# Side-chain requirements of a nanobody interface with archaeal ribosomal protein eL18

The target was eL18, a protein of the archaeal large ribosomal subunit. The site addressed by the binder, a nanobody, lay mainly on two helices, one near each end of the target chain.

Target sequence: MAPKRIDRKSNAHLQSLVGSLKQAARENEAPVWKAVAGRLESPAQTWPSINISRLERHAEAKATVVVPGKLLGAGAISKPLTVGAFSFSAAAREKVEAAGGSCLSLPEMLEAHPKGAGVRLMG

Starting nanobody sequence: QVQLQESGGGLVQAGGSLRLSCAASGHTGSIFRMGWFRQAPGKEREFVGAISIFISKRSYADSVKDRFTISRDNAKNTVYLEMNNLKPEDTAVYYCAATLGYVRNPKDEGNYDYWGQGTQVTVSS

A model of the two together, with the target as the first chain:
Amino acid sequence: MAPKRIDRKSNAHLQSLVGSLKQAARENEAPVWKAVAGRLESPAQTWPSINISRLERHAEAKATVVVPGKLLGAGAISKPLTVGAFSFSAAAREKVEAAGGSCLSLPEMLEAHPKGAGVRLMG
Amino acid sequence: QVQLQESGGGLVQAGGSLRLSCAASGHTGSIFRMGWFRQAPGKEREFVGAISIFISKRSYADSVKDRFTISRDNAKNTVYLEMNNLKPEDTAVYYCAATLGYVRNPKDEGNYDYWGQGTQVTVSS
């Protein structure tokens, strides 16, 4: 069964975010933001949900990572990362911050890194 | 819908200080930037300064750099314009404005979606 489109009212906030990512991608020549926008345009059921264990396996300390979906709290993380995501479970946020990292919303990540330099897409 | 309310304007002597406030209410979660503009009689409205809501990055017009400071109180959804060493040429109606969504150029008034009614600042010599 094909995923459903995001409903119109919840979509208003999402549409604003997608528009902002696309505008930043054009104005700053930042393909990572176009990629994030493209992932968020698909139905929310298809968005990645990744656990912090995947961050520990694949990201080096002090890396900047963006997840176009949800970060979940299964596993452990021992290194400081800057992580942007559409949403974070409470456990994921706690564990990332306890390891010396930061959890940023997608608007926060976009404004902190408008050119997307060094931002790694995961998921 | 977002509503912006300025306060704190008034009459002040040259060299004095004044603090303006802009309280945002309504659906404020999508505000990326709040800015201050001013319009003197017979002149076009001009940029004064702005602050990114998400990362607290500030920018200022050259004419007010080092004299004006923007700060904010996240708990109150309020942005302040602290004006020091005021000059008669600072006399204007000051407007608070807000952008929804990403904006590369904070100085372009056309990028701001919501505006307050303005507050008068008069600097006497």

Every structure and every effect on binding described here was predicted computationally, and none was measured. Residues are numbered sequentially along each chain, not by an antibody scheme.

In the starting model, nanobody residues Phe32 and Arg33 of CDR1 and Ser52, Phe54 and Ile55 of CDR2 gathered around target Pro107, Glu108 and Glu111. Tyr102 of CDR3 lay across both helices. Each variant was built on the running best and compared with it.

## Polar contacts with target Glu111 and Gln23

R33Y, in CDR1, was predicted to bind better than the starting design and became the running best. The arginine had formed a salt bridge with target Glu111, whereas the tyrosine made a hydrogen bond to it. This carboxylate apparently did not need a countercharge at position 33, and a neutral donor on a rigid ring may have suited it more.

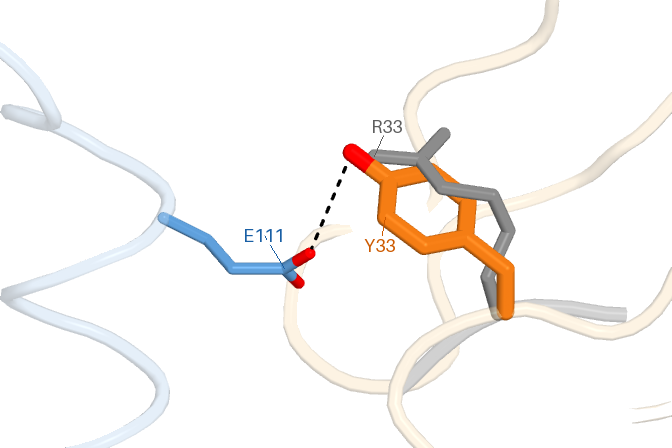
R33Y beside target Glu111, with the old side chain in gray, the new one in orange and the target in blue. Here and below, any dashes link polar atoms that lie close in one sampled model; a bond that most other predictions lack is treated as absent in the text.

T99R, in CDR3, gave a variant predicted to bind far better, and it was carried forward. Thr99 had made no lasting contact with the target, while Arg99 formed a hydrogen bond to target Gln23. The longer side chain probably brought a donor within reach of an amide too distant for threonine.

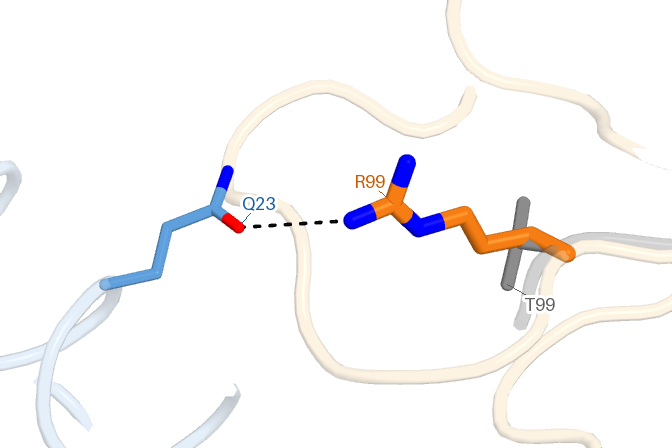
T99R shown with target Gln23.

## The centre of the site, around target Ser20

With G101V, the nanobody was predicted to bind worse, so glycine was kept. Gly101 had only grazed target Ser16 and Ser20. The valine packed against Ser20 and Gln23, and nanobody Ser30 and Leu100 gained backbone hydrogen bonds to target Ser16. However, nanobody Arg99 lost its bond to Gln23, and Tyr33 its packing against Glu111. The added bulk seems to have shifted the loops at the expense of more useful contacts.

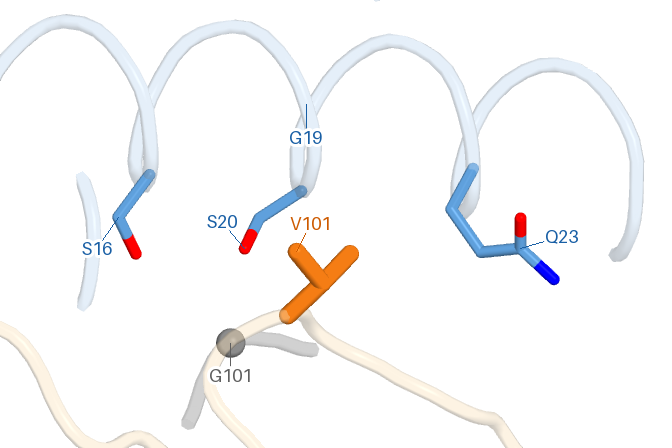
G101V among target Ser16, Gly19, Ser20 and Gln23.

Y102V was predicted to bind far worse and was discarded. Tyr102 had rested against target Ser20, Gln23, Ala24, Leu110 and Pro114, with a hydrogen bond to Asn28 and a backbone hydrogen bond to Ser20. The valine variant could not be placed reliably, perhaps because so short a side chain could not span the two helices.

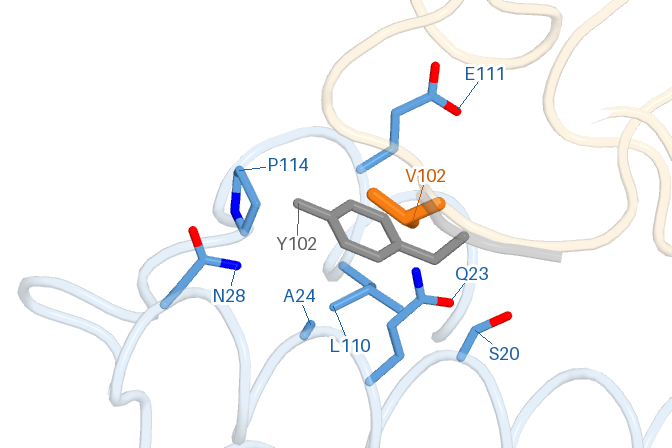
Y102V with surrounding target residues, including Ser20, Ala24, Asn28 and Leu110.

Histidine at the same position, Y102H, was predicted to bind worse, and tyrosine stayed. His102 still packed against target Ser20 and Ala24, made backbone hydrogen bonds to Ser20 and Gln23, and bonded to Glu111. It lost the bond to Asn28 and the packing against Gln23, Leu110 and Pro114, while nanobody Tyr33 no longer lay against Glu111. The smaller, more polar ring appeared to be only a partial replacement.

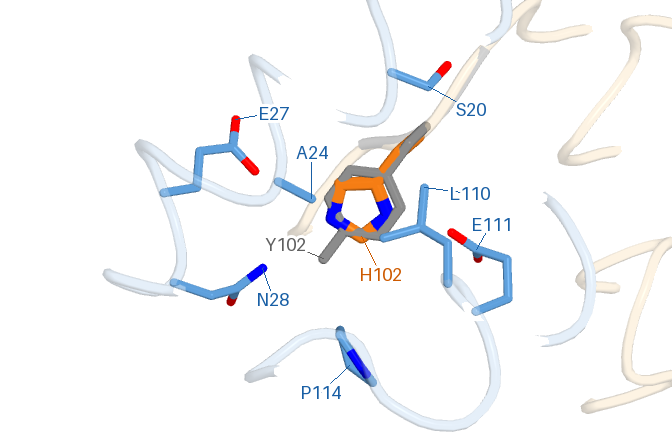
Y102H near target Ser20, Ala24, Asn28 and Glu111.

The combination S30R+F54L+Y102F, which altered all three CDRs, was predicted to bind far worse and was dropped. Beforehand, Ser30 had made only marginal contact with target His13 and Ser16, and Phe54 had covered Pro107 and Glu108. No dependable binding arrangement emerged afterwards. Phenylalanine lacks the hydroxyl that presumably linked Tyr102 to target Asn28, but the loss could not be assigned to any one substitution.

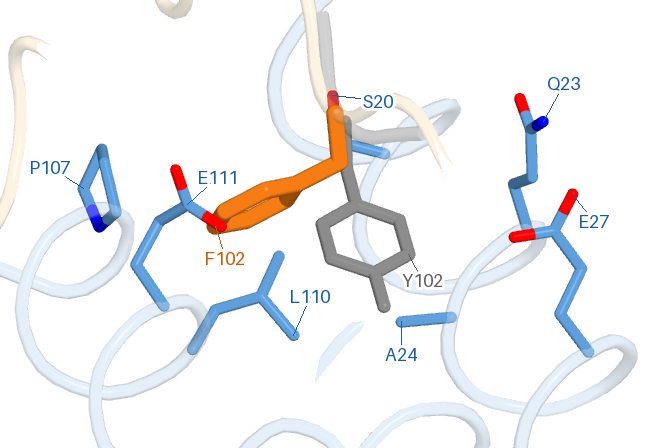
Y102F, with the variant superimposed on the earlier design's pose, near target Ser20, Ala24 and Leu110.

## The CDR3 edge at target Glu27

R104H was predicted to bind far worse than the running best. Arg104 had lain along target Glu27, making one hydrogen bond through its own backbone and another to the backbone of Glu27. Histidine kept only the first of these bonds and lost the packing, which suggested that it lacked the necessary reach.

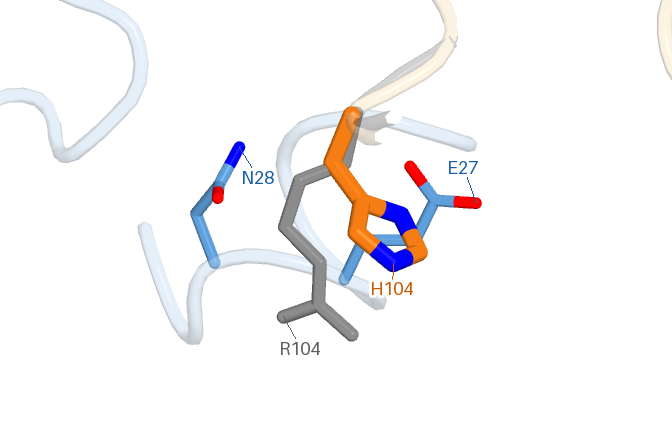
R104H beside target Glu27 and Asn28.

For R104N, the prediction was worse binding, and arginine remained in place. Asn104 preserved its own backbone bond and the packing against target Glu27, and added a hydrogen bond to Asn28. Like histidine, it missed the backbone of Glu27, a contact that may require a long, flexible donor.

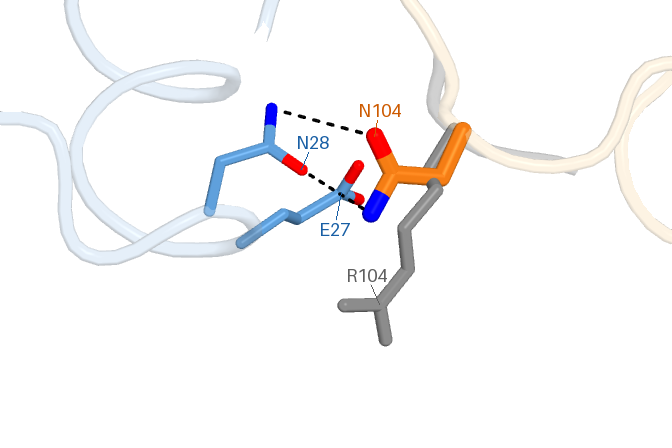
R104N beside target Glu27 and Asn28.

## Contacts around target Pro107, Leu110 and Glu111

F54G, which removed a CDR2 side chain, was predicted to bind worse and was not retained. The ring's packing against target Pro107 and Glu108 gave way to backbone hydrogen bonds from Gly54 and Ile55 to target Glu111. Meanwhile, nanobody Tyr33 lost its hold on Glu111, and Phe32 its packing against Ser20. The more flexible loop may have settled onto the glutamate and displaced CDR1.

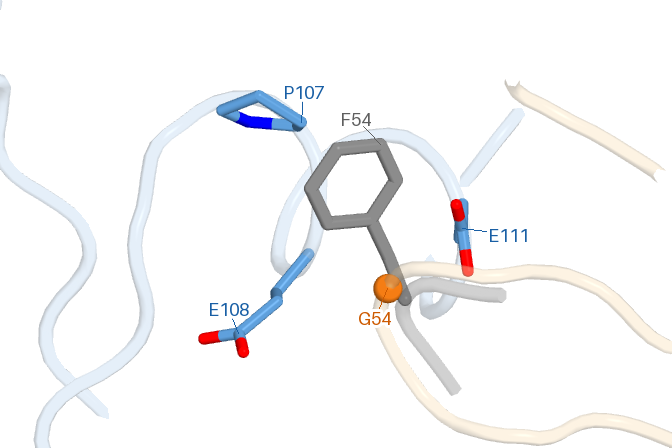
F54G with target Pro107, Glu108 and Glu111.

Nearby, S52N was predicted to bind far worse, leaving the running best unchanged. Ser52 had formed a hydrogen bond to target Glu111, and the variant had no well-defined position on the target. Asparagine can also donate hydrogen bonds, so the difficulty may have been its size among the side chains crowding the glutamate.

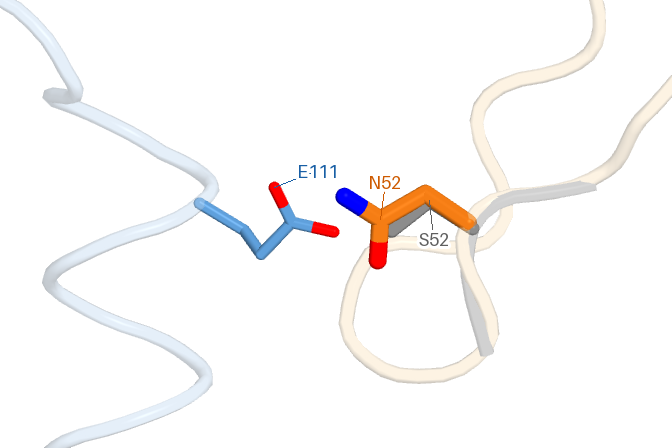
S52N beside target Glu111, with the variant superimposed on the earlier design's pose.

The CDR3 variant Y102L was predicted to bind far worse and was set aside. The tyrosine's contacts across both helices were not replaced by any reliable arrangement. Taken with valine and histidine, this result suggested that hydrophobicity alone was insufficient and that the position favored a long, flat side chain with a polar tip.

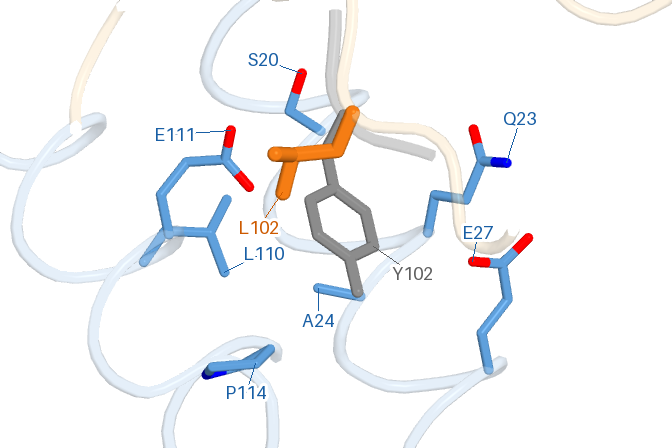
Y102L, overlaid on the earlier design's pose, among target Ser20, Ala24, Leu110 and Pro114.

In CDR1, F32H led to far worse predicted binding, and phenylalanine was kept. Phe32 had packed against target Ser20, Pro107 and Glu111. Histidine stayed against Glu111 and hydrogen-bonded to it, but lost the other contacts. Bridging the helices was probably worth more than another bond to the glutamate.

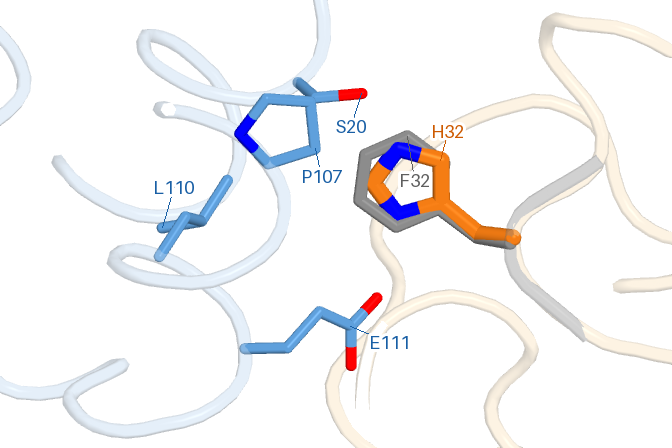
F32H with target Ser20, Pro107, Leu110 and Glu111.

## Aromatic and charged positions facing the two helices

Y33W+F54R+R99D was predicted to bind far worse and was not carried forward. The original side chains had engaged target Glu111, the Pro107 and Glu108 pair, and Gln23, respectively, and the variant could not be positioned with confidence. A bulkier ring at 33, a charge against the proline or a short acid at 99 could each have contributed, but their effects were not separable.

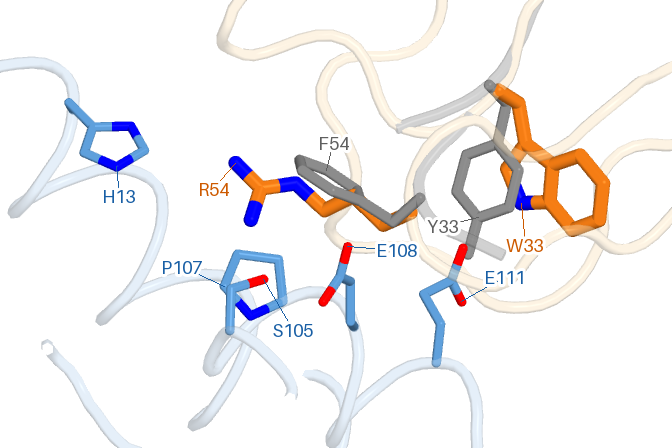
F54R and Y33W, overlaid on the earlier design's pose, near target His13, Pro107, Glu108 and Glu111.

A single substitution, R99Y, was predicted to bind far worse, so Arg99 stayed. Where arginine had bonded to target Gln23, tyrosine yielded no trustworthy model of the complex. A rigid ring may have been unable to follow the path taken by the flexible arginine.

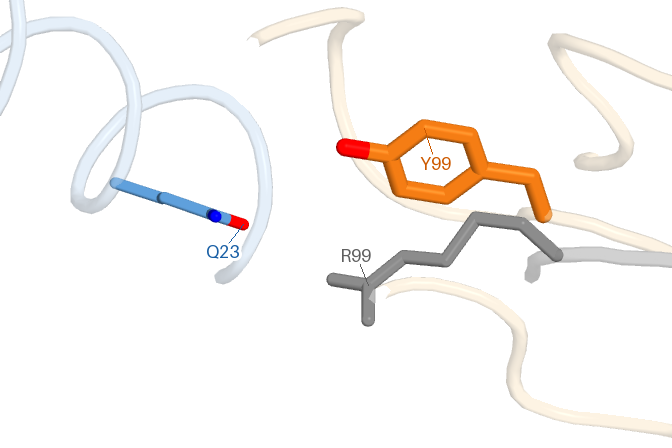
R99Y shown with target Gln23.

F32Y+R58A+R104K was predicted to bind better and became the running best. Tyr32 packed against target Ser20, Pro107 and Glu111 as phenylalanine had, and Lys104 reproduced the arginine's contacts with Glu27. Position 58 in CDR2 made no persistent target contact before or after. These contacts did not explain the gain, and no single substitution could be credited.

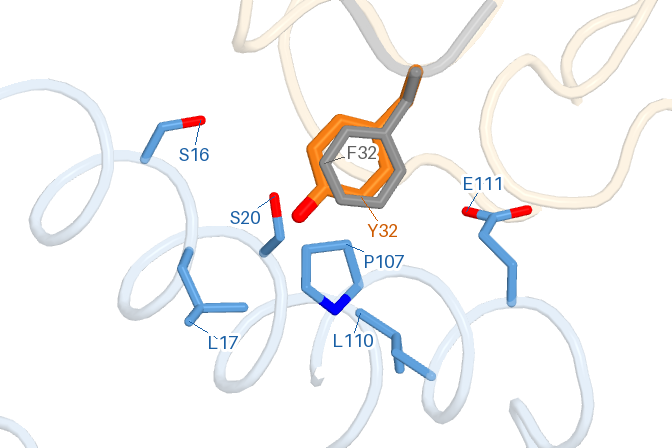
F32Y among target Ser16, Leu17, Ser20, Pro107, Leu110 and Glu111.

On this background, Y32N was predicted to bind far worse, and Tyr32 was retained. Without the ring that had lain against target Ser20, Pro107 and Glu111, the nanobody's placement became uncertain. As with histidine, a smaller polar side chain seemed unable to fill the space between the helices.

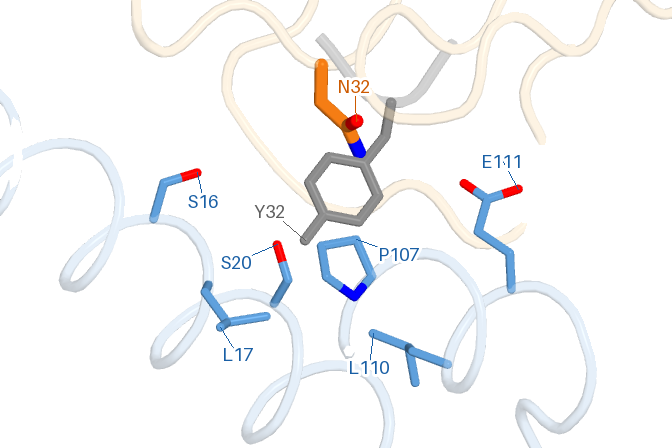
Y32N with nearby target residues, including Ser20, Pro107 and Glu111.

S52N, repeated on the updated running best, was again predicted to bind far worse and was discarded. This time Asn52 kept the hydrogen bond to target Glu111, while nanobody Phe54 gained packing against His13, and Ile55 against Pro107. In CDR1, however, Tyr32 lost its packing against target Pro107 and Glu111, and Ser30 lost a hydrogen bond to Ser16. Accommodating the larger donor apparently shifted the neighbouring loops.

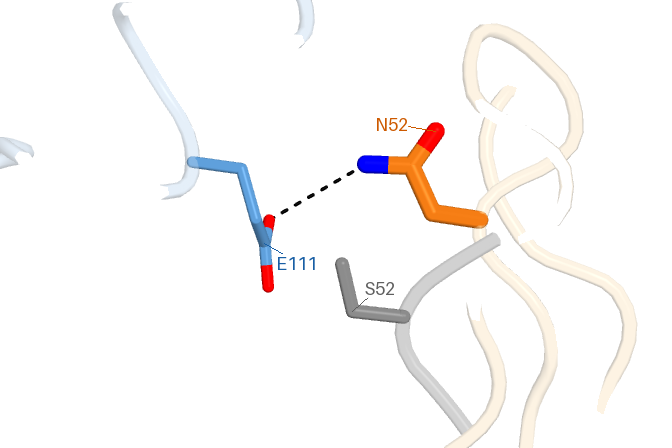
S52N beside target Glu111.

## What the site favors

The best design overall carried F32Y+R33Y+R58A+T99R+R104K. It was predicted to bind far better than the starting nanobody, and its interface was modelled with confidence.

Final nanobody sequence: QVQLQESGGGLVQAGGSLRLSCAASGHTGSIYYMGWFRQAPGKEREFVGAISIFISKASYADSVKDRFTISRDNAKNTVYLEMNNLKPEDTAVYYCAARLGYVKNPKDEGNYDYWGQGTQVTVSS

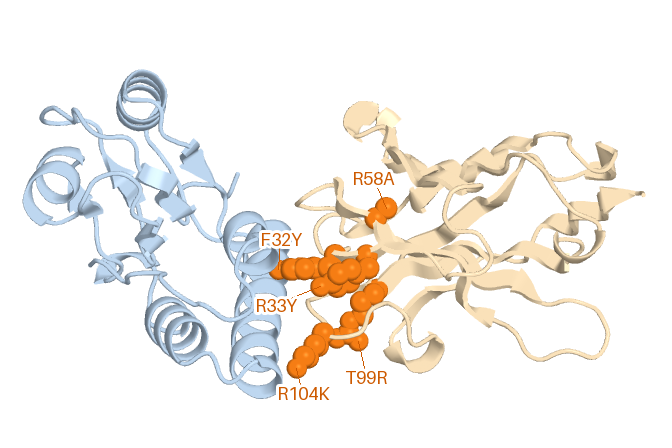
The final complex, with the target in pale blue, the nanobody in pale orange and side chains that differ from the start as orange spheres.

The predictions favored a binder that spanned the two helices with large aromatic rings: tyrosine at 102, which also reached target Asn28, and tyrosine or phenylalanine at 32. Target Glu111 was best served by the hydroxyl-bearing Tyr33 and the small Ser52, with Ile55 packed alongside and Phe54 covering target Pro107 and Glu108. On the other helix, long, flexible donors were preferred, namely arginine at 99 for target Gln23 and lysine or arginine at 104 for Glu27.

The predictions disfavored smaller side chains at binder positions 32, 54 and 102, added bulk at 52 and 101, a ring at 99 and short donors at 104. Several variants gained hydrogen bonds yet were predicted to bind worse, so a new contact had to be weighed against the packing and bonds it displaced.